Target, the CARD domain of cell death protein 3 from Caenorhabditis remanei: MRQDRRNLLERNILVFSNKLQSEQILEVLIAKQILNADNGDVINSCRTERDKRKEIVKAVQRRGDVAFDAFYDALRDTGHHELAAVLEPL

Starting design, an 87-residue minibinder: SLSLAELKVIKAKLDIQIQPYNNKLKALNDMQKELLKLDQGDKKVQALIAQINNAKRSTYRQKYKVRKPLFKVVEMMKKARVAIANQ

Backbone model:
């Protein structure tokens, strides 16, 4: 993944950890084949929603620019417009 | 533009279409839990788990085809509620 995109995710991880609807985003990322069902099971094993949200962001960070683009699209498709705006270079 | 009442009817129809996919995912998850209790070195067990994972992936894709328009309907309802509140 481009370093600026990695940094953008990292700098904003607290915003994602507080606001991301983990179930919706996880389902979309699995549908887009960015994550597989095993990745979803690991994320769903987290004790707190906050940890699930952080693990989703970290999973995207590990998977490169295709994952970043899919995550951005998923945020828009699920109505997370404020979170999507955080990832825009403007 | 669609009224809030019309949007509620459309949402209810889409919610009904989601239910079979949720039921299928629950059944696949239950089968996977039972297989995970077996010897994970057994190639037949590994193959069955792989088949379940493929079915889950396909089911998530099919579910998303309904969820995508559902997300749009929910967004339109939020806008309609704001517009009514501002009258």
């Amino acid at each position: 993944m481009r370093q600026d995109r990695r940094n953008l995710l990292e700098r904003n991880i607290l915003v994602f950890s507080n606001k991301l609807q983990s179930e919706q985003i996880l389902e979309v990322l699995i549908a887009k084949q960015i994550l597989n069902a095993d990745n979803g099971d690991v994320i769903n094993s987290c004790r707190t929603e906050r940890d699930k949200r952080k693990e989703i962001v970290k999973a995207v960070q590990r998977r490169g620019d295709v994952a970043f683009d899919a995550f951005y699209d998923a945020l828009r498709d699920t109505g997370h417009h404020e979170l999507a705006a955080v990832l825009e270079p403007l | 533009s669609l009224s809030l009442a019309e949007l509620k009817v459309i949402k209810a129809k889409l919610d009904i279409q989601i239910q079979p996919y949720n039921n299928k995912l629950k059944a696949l998850n239950d089968m996977q839990k039972e297989l995970l209790k077996l010897d994970q070195g057994d190639k037949k067990v590994q193959a069955l788990i792989a088949q379940i994972n493929n079915a889950k992936r396909s089911t998530y894709r099919q579910k998303y085809k309904v969820r995508k328009p559902l997300f749009k309907v929910v967004e339109m309802m939020k806008k309609a509620r704001v517009a009514i509140a501002n009258q």

The site on the target was mostly helical. It combined acidic residues (Glu27, Asp38, Asp41, Asp77) with a nonpolar patch (Val28, Ile30, Ala31) and polar side chains such as Gln24, Thr78 and His81. Loops contributed Gln33, Leu35, Asn36 and Gly79.

Every structure and binding change described here was predicted by computation, and none was observed in an experiment. Each trial introduced mutations into the template, meaning the best design up to that point. The first template was the starting design, which could not be placed on the target with confidence.

## Trial 1: positions 63 and 67

The mutations p.Lys63Tyr/p.Arg67His replaced two basic residues in the binder's second helix, neither of which had reliable contacts. Computed binding stayed as poor as before. The aromatic replacements produced no trustworthy pose, and the template was kept.

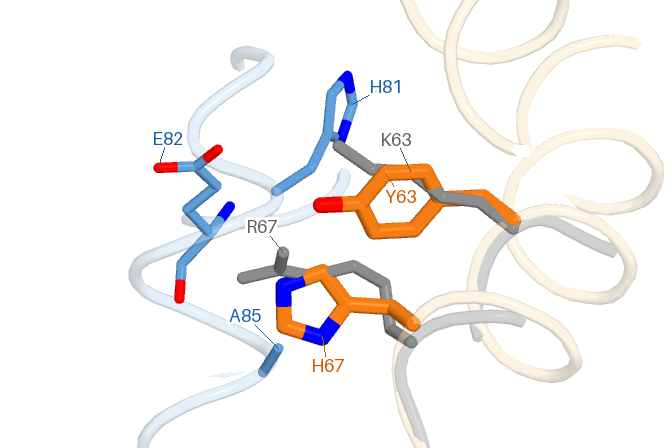
The p.Lys63Tyr/p.Arg67His mutations, with the old binder laid onto the new pose, old side chains in gray, new ones in orange, and target His81, Glu82 and Ala85 in blue. Throughout, dashed lines are the polar contacts of just the one model drawn; the discussion ignores those that don't recur across predictions.

## Trial 2: positions 57 and 75

With p.Arg57Leu/p.Glu75Asn, the second helix lost a positive and a negative charge, both without known partners. There was no change in computed binding, and the pair was dropped. The variant's placement was too uncertain to say what either new residue touched.

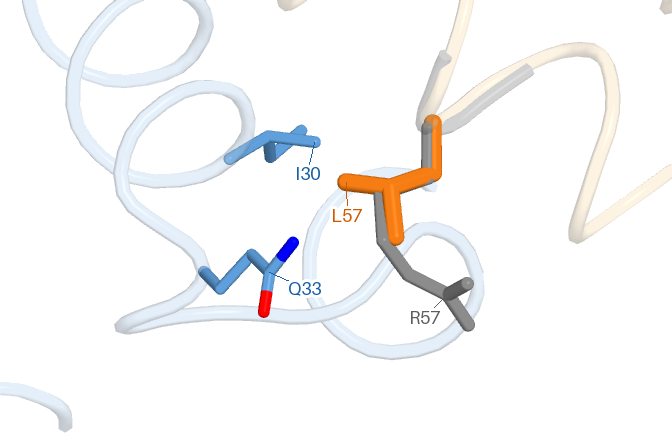
The p.Arg57Leu mutation, shown with target Ile30 and Gln33.

## Trial 3: positions 67 and 68

Adjacent basic residues on the second helix, again with no assignable contacts, were exchanged in p.Arg67Leu/p.Lys68Asn. Computed binding remained weak, so the template stood. Removing positive charge here did not settle the binder onto the target.

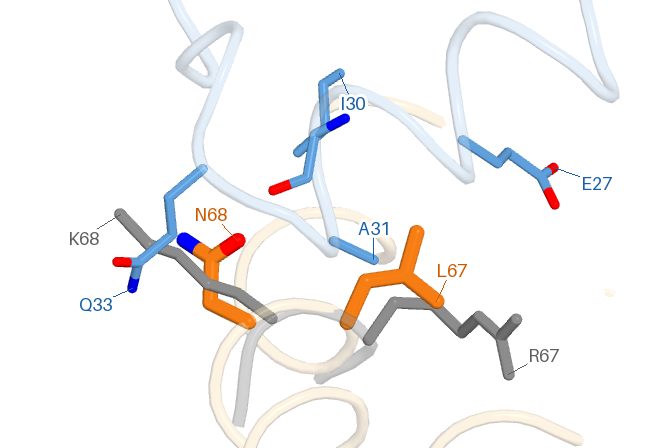
The p.Arg67Leu/p.Lys68Asn mutations with target Glu27, Ile30, Ala31 and Gln33, the old binder overlaid on the new pose.

## Trial 4: positions 60 and 63

In p.Tyr60Asn/p.Lys63Asn, short amides replaced a ring and a long basic side chain on the second helix, whose contacts were likewise undefined. The variant matched the template's poor computed binding and was set aside. It offered no dependable interface to interpret.

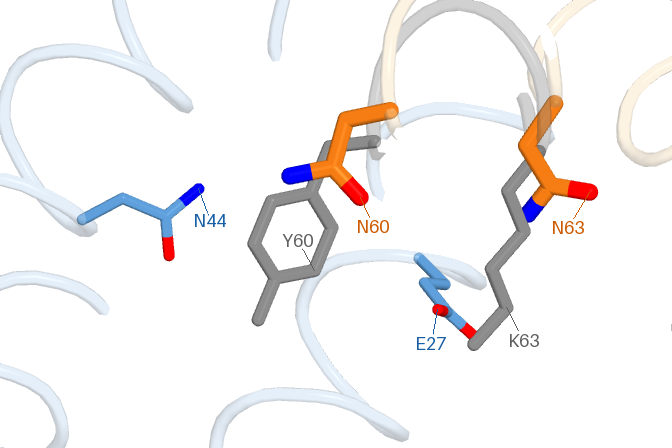
The p.Tyr60Asn/p.Lys63Asn mutations with target Glu27 and Asn44, the old binder overlaid on the new pose.

## Trial 5: positions 71 and 75

Farther along that helix, p.Phe71His/p.Glu75Asn altered a nonpolar ring and an acid, neither with an established partner. Computed binding went neither up nor down. The binder's position remained unresolved with the more polar ring, and neither mutation was retained.

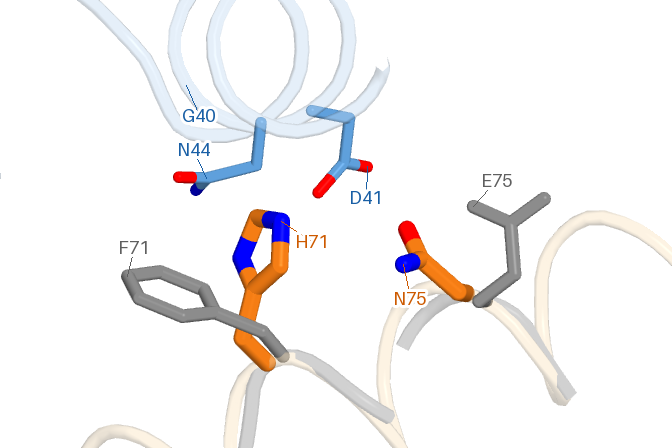
The p.Phe71His/p.Glu75Asn mutations with target Gly40, Asp41 and Asn44, the old binder superimposed on the new pose.

## Trial 6: positions 71 and 75 again

The same two unplaced residues were changed in p.Phe71Thr/p.Glu75Asn, which put a small, branched side chain at position 71. Computed binding was just as poor, leaving the template in place. Without a credible pose, the trial said little about what either position needed.

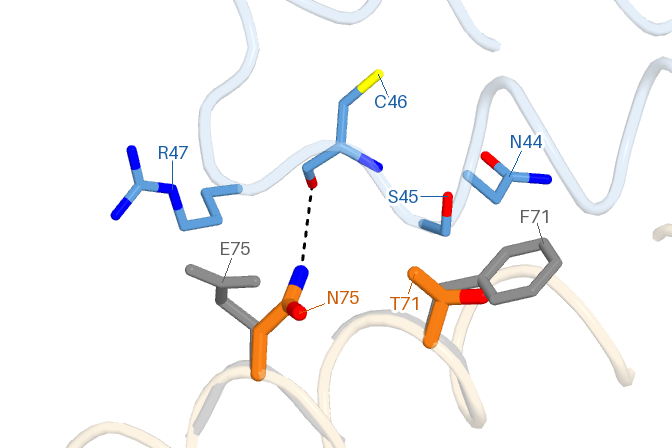
The p.Phe71Thr/p.Glu75Asn mutations with target Asn44, Ser45, Cys46 and Arg47, the old binder superimposed on the new pose.

## Trial 7: positions 57 and 61

The mutations p.Arg57Gln/p.Arg61Ile replaced two arginines a turn apart on the second helix, both without reliable contacts. Computed binding went up sharply, and the variant became the template.

The binder now had a defined pose. Its Gln57 hydrogen-bonded to the backbone of target Ile30, Leu35 and Ala37 and rested against Asn36, while its Ile61 packed against target Ala31 and Gln33. A glutamine amide can both donate and accept hydrogen bonds, which suits exposed backbone, and isoleucine offers a compact nonpolar surface to a small residue like alanine. The long, charged arginines may have prevented such a close approach. Because both changed together, the gain could not be assigned to either alone.

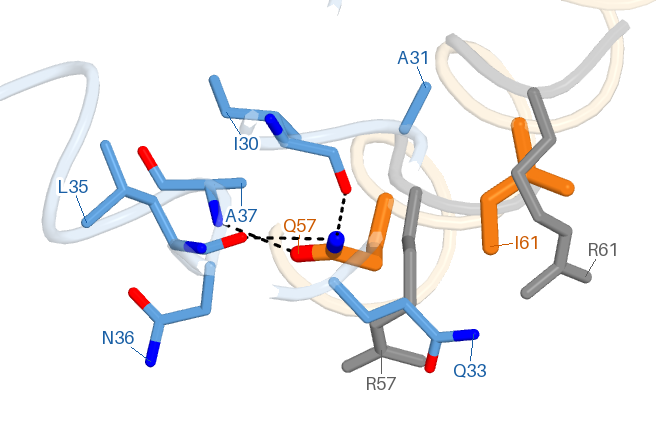
The p.Arg57Gln/p.Arg61Ile mutations, shown with target Ile30, Ala31, Gln33, Leu35, Asn36 and Ala37.

## Trial 8: positions 47 and 71

Both mutations in p.Ala47Arg/p.Phe71Trp lay on the second helix. Ala47 had no lasting contact, whereas Phe71 lay against target Gln24, Val28, Asp77 and Thr78. Computed binding held about level, and the template was unchanged.

Arg47 stayed off the target, and Trp71 kept the old ring's contacts except Asp77. Elsewhere, binder Lys63 and Arg67 engaged target Glu27, and binder Tyr64 reached target Lys32. The larger ring appeared to be tolerated, but the added contacts brought no net benefit.

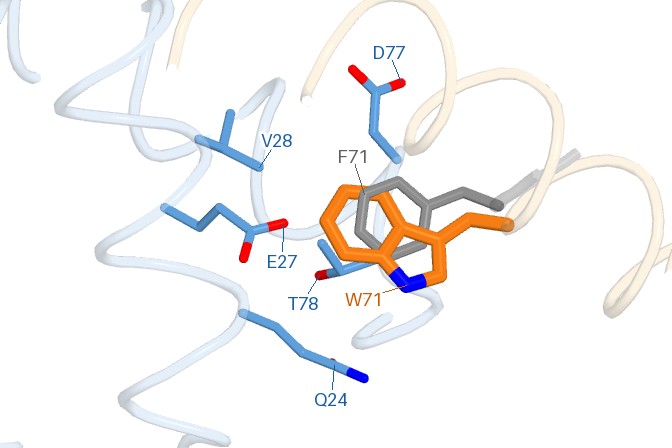
The p.Phe71Trp mutation, shown with target Gln24, Glu27, Val28, Asp77 and Thr78.

## Trial 9: positions 32 and 67

The pair p.Gln32Lys/p.Arg67Leu involved both helices. Gln32, on the first, grazed target Asp41, and Arg67, on the second, just reached target Gln24. Computed binding went up, and both mutations were carried forward.

Lys32 formed salt bridges with target Asp38 and Asp41, while Leu67 only brushed target Glu27. Placing a positive charge beside neighboring carboxylates seemed the likelier source of the gain, although the lysine was never tested alone.

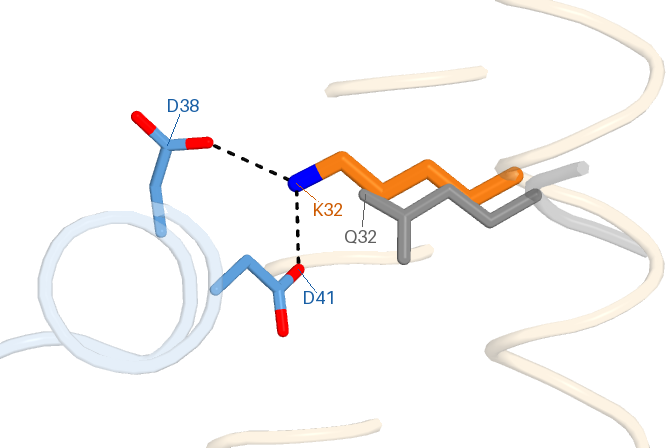
The p.Gln32Lys mutation, shown with target Asp38 and Asp41.

## Trial 10: positions 29 and 70

In p.Asn29Thr/p.Leu70Trp, the first helix lost an asparagine that skimmed target Asp41, and the second lost a leucine with no persistent contact. Computed binding went up slightly, enough to make this the template.

Thr29 still only skimmed Asp41, and Trp70 made glancing contact with target Gln24. Binder Lys56 stopped packing against target Ala37, and binder Gln57 lost its hydrogen bond to the target's Leu35 backbone. These contacts did not explain the small gain.

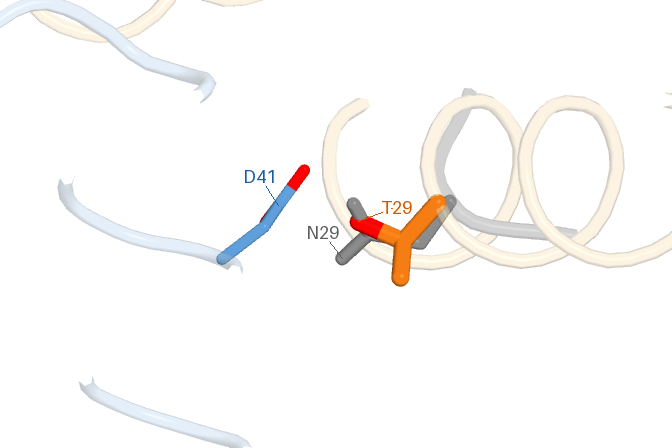
The p.Asn29Thr mutation, shown with target Asp41.

## Trial 11: positions 17 and 67

Next came p.Gln17Ile/p.Leu67Lys. Gln17, on the first helix, had no regular partner, and Leu67 lightly touched target Glu27. Computed binding was essentially unchanged, so Gln17 and Leu67 stayed.

Ile17 made no lasting contact, but Lys67 formed a salt bridge with Glu27. Binder Gln57 regained its bond to target Leu35, and binder Tyr64 and Phe71 both reached target Asp77. The new salt bridge may have done little more than repay the cost of drawing its charges out of water.

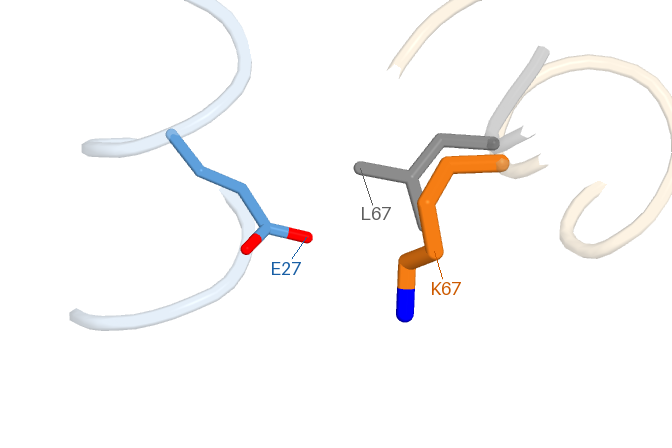
The p.Leu67Lys mutation, shown with target Glu27.

## Trial 12: positions 33 and 58

The mutations p.Lys33Asn/p.Ser58Glu, one on each helix, made the binder more negative at positions that had no stable contact. Computed binding hardly moved, and neither was kept. Asn33 and Glu58 did not engage the target either, although they directly followed binder Lys32 and Gln57. Successive residues in a helix point about 100 degrees apart, which probably accounted for the difference.

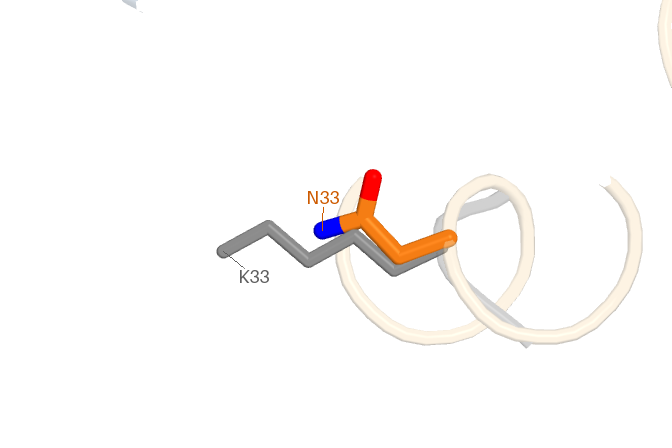
The p.Lys33Asn mutation, with no target residue near enough to draw.

## Trial 13: positions 60 and 71

Two aromatic residues on the second helix became aliphatic in p.Tyr60Ile/p.Phe71Leu. Tyr60 had rested on target Glu27 and Ile30, and Phe71 on target Gln24, Val28 and Thr78. Computed binding went down, and the template kept both rings.

Ile60 preserved the tyrosine's contacts and added target Ala31, while binder Lys63 settled against Glu27. Leu71, however, retained only Thr78. This suggested that leucine was too small to span the surface that phenylalanine covered, though losing the tyrosine may also have contributed.

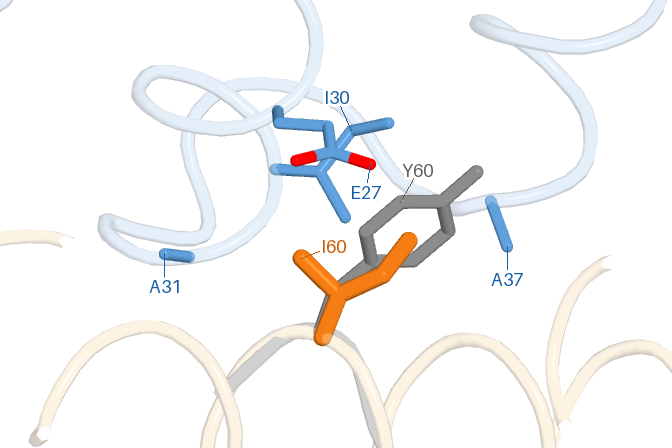
The p.Tyr60Ile mutation, shown with target Glu27, Ile30, Ala31 and Ala37.

## Trial 14: positions 9 and 75

Two side chains were shortened by p.Val9Ala/p.Glu75Asp. Val9 sat outside the interface on the first helix, and Glu75 hydrogen-bonded to target His81. The result was about the same computed binding, with no change of template.

Ala9 remained out of contact, and Asp75 kept the bond to His81. Binder Tyr64 and Phe71 also picked up target Asp77. Either acid seemed able to reach the histidine.

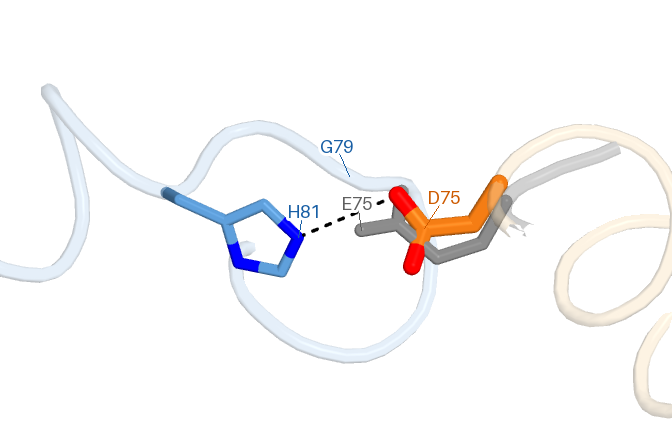
The p.Glu75Asp mutation, shown with target Gly79 and His81.

## Trial 15: positions 33 and 62

In p.Lys33Asn/p.Gln62Glu, the first-helix mutation from trial 12 was paired with a different acid on the second helix. Neither original residue touched the target consistently. Computed binding stayed roughly where it was, as did the template. Asn33 and Glu62 found no partners, again suggesting that modest charge changes outside the interface mattered little.

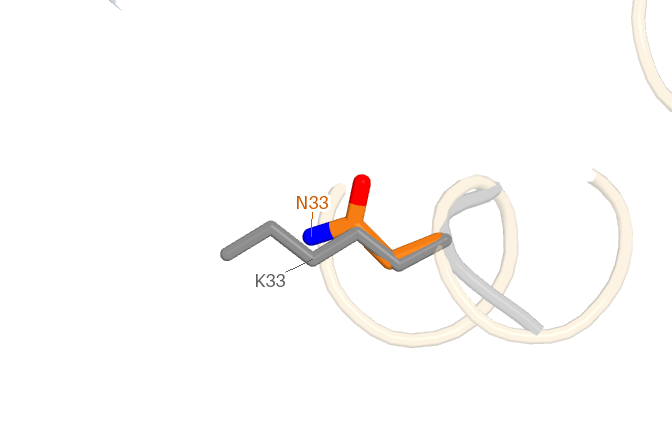
The p.Lys33Asn mutation in this variant, with no target residue within drawing range.

## Trial 16: positions 57 and 71

The next pair was p.Gln57Leu/p.Phe71Trp. Gln57 had hydrogen-bonded to the backbone of target Ile30 and Ala37 and leaned on Asn36, while Phe71 covered target Gln24, Val28 and Thr78. Computed binding went down, and the variant was discarded.

Leu57 packed against target Ile30 and Gln33, but its side chain could not form hydrogen bonds. Trp71 touched target Val28, Asp77 and Thr78. Binder Ile61 lost target Gln33, and new contacts from binder Asn53 and Tyr64 did not make up the difference. Since tryptophan had been tolerated in trial 8, the missing glutamine bonds were the likelier cause, although that comparison involved an earlier template.

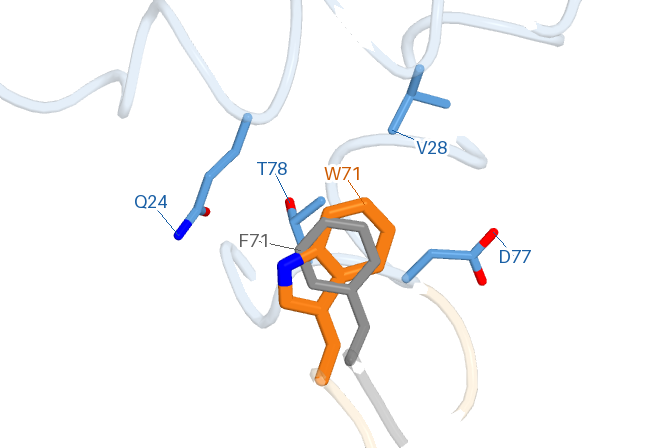
The p.Phe71Trp mutation, shown with target Gln24, Val28, Asp77 and Thr78.

## Trial 17: positions 61 and 71

With p.Ile61Leu/p.Phe71Gln, one side chain changed its branching and the other became polar. Ile61 had sat against target Ala31 and Gln33, and Phe71 against target Gln24, Val28 and Thr78. Computed binding went down steeply, so the template was retained.

Leu61 scarcely reached Ala31. Gln71 hydrogen-bonded to Gln24 and the Thr78 backbone and still packed against Thr78, but lost Val28. Binder Gln57 came away from target Asn36, and binder Glu75 traded target His81 for the Gly79 backbone, while binder Asn53 and Lys63 gained contacts. The new polar bonds apparently could not replace well-fitted nonpolar packing, though each mutation's share of the loss was unknown.

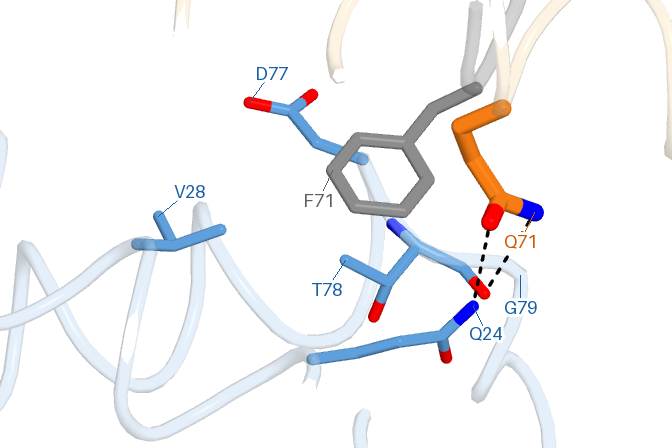
The p.Phe71Gln mutation, shown with target Gln24, Val28, Asp77, Thr78 and Gly79.

## Trial 18: positions 58 and 82

The mutations p.Ser58Ile/p.Val82Ala enlarged one second-helix residue and trimmed another, neither in regular contact with the target. Computed binding showed no real shift, and both were left behind. Ile58 and Ala82 also stayed clear of the target. Position 58 had now accepted both an acid and a nonpolar residue, probably because it faced away from the site.

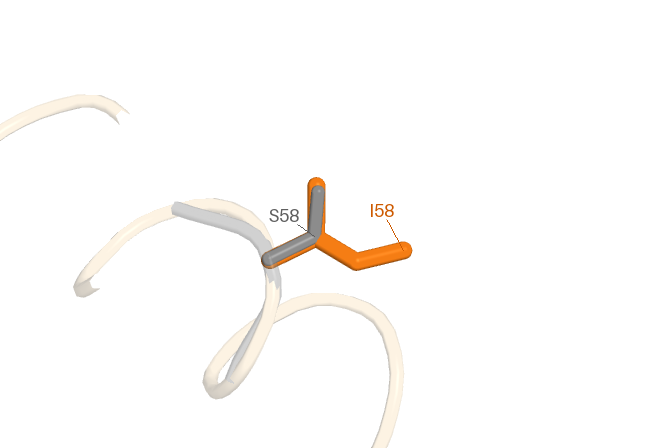
The p.Ser58Ile mutation, with no target residue close enough to show.

## Trial 19: positions 2 and 55

In p.Leu2Phe/p.Ala55Asp, the changes fell in the N-terminal loop and the second helix, at residues without lasting target contacts. Computed binding was much the same, and the template stood. Neither Phe2 nor Asp55 joined the interface, which likely explained the flat result, although binder Tyr60 gained a contact with target Ala37.

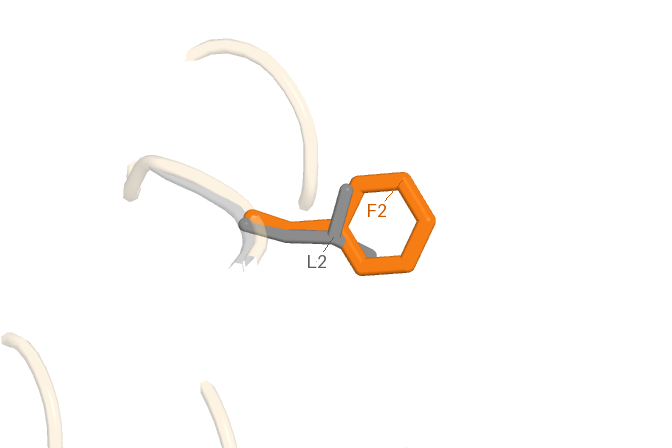
The p.Leu2Phe mutation, with no target residue near enough to appear.

## The best design and what the predictions favored

The best design was the variant from trial 10, which carried p.Asn29Thr/p.Gln32Lys/p.Arg57Gln/p.Arg61Ile/p.Arg67Leu/p.Leu70Trp. Its computed binding was far above that of the starting design, and its interface was predicted with confidence.

Its sequence: SLSLAELKVIKAKLDIQIQPYNNKLKALTDMKKELLKLDQGDKKVQALIAQINNAKQSTYIQKYKVLKPWFKVVEMMKKARVAIANQ

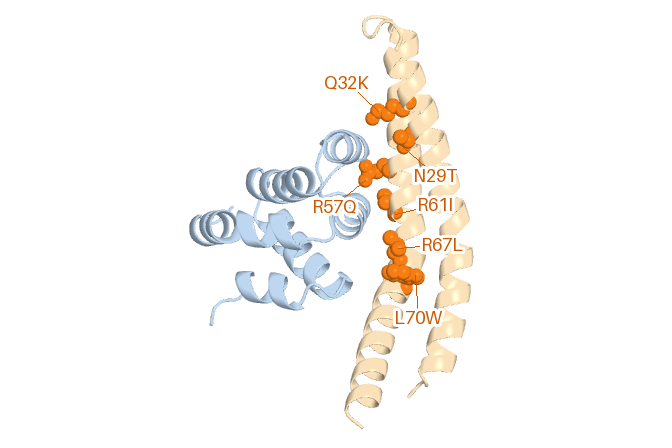
The whole final complex, with the target in pale blue, the binder in pale orange, and side chains that differ from the start as orange spheres.

The predictions favored an interface carried mainly by one face of the binder's second helix. At its center were a glutamine at position 57, hydrogen-bonding to the backbone of target Ile30 and Ala37, and an isoleucine at 61, fitted against target Ala31 and Gln33. Position 71 did best with a large aromatic ring reaching target Val28 and Thr78, and phenylalanine was enough. Binder Tyr60 and Tyr64 covered more of the nonpolar patch, although Tyr60 was never changed alone and Tyr64 was never changed at all.

Around that core, the predictions favored complementary polar partners. Binder Lys32 paired with target Asp38 and Asp41, binder Lys56 with Asp41, and binder Lys63 with target Glu27. Either glutamate or aspartate at position 75 could hydrogen-bond to target His81.

The choices to avoid, on these predictions, were arginines at both 57 and 61, leucine at either position, and a smaller aliphatic or polar residue at 71, with the caveat that each was judged in a pair. An extra salt bridge from position 67 and changes confined to positions outside the interface brought no computed gain. The modelled target favored backbone hydrogen bonds and close nonpolar packing, flanked by lysines that met its acidic residues.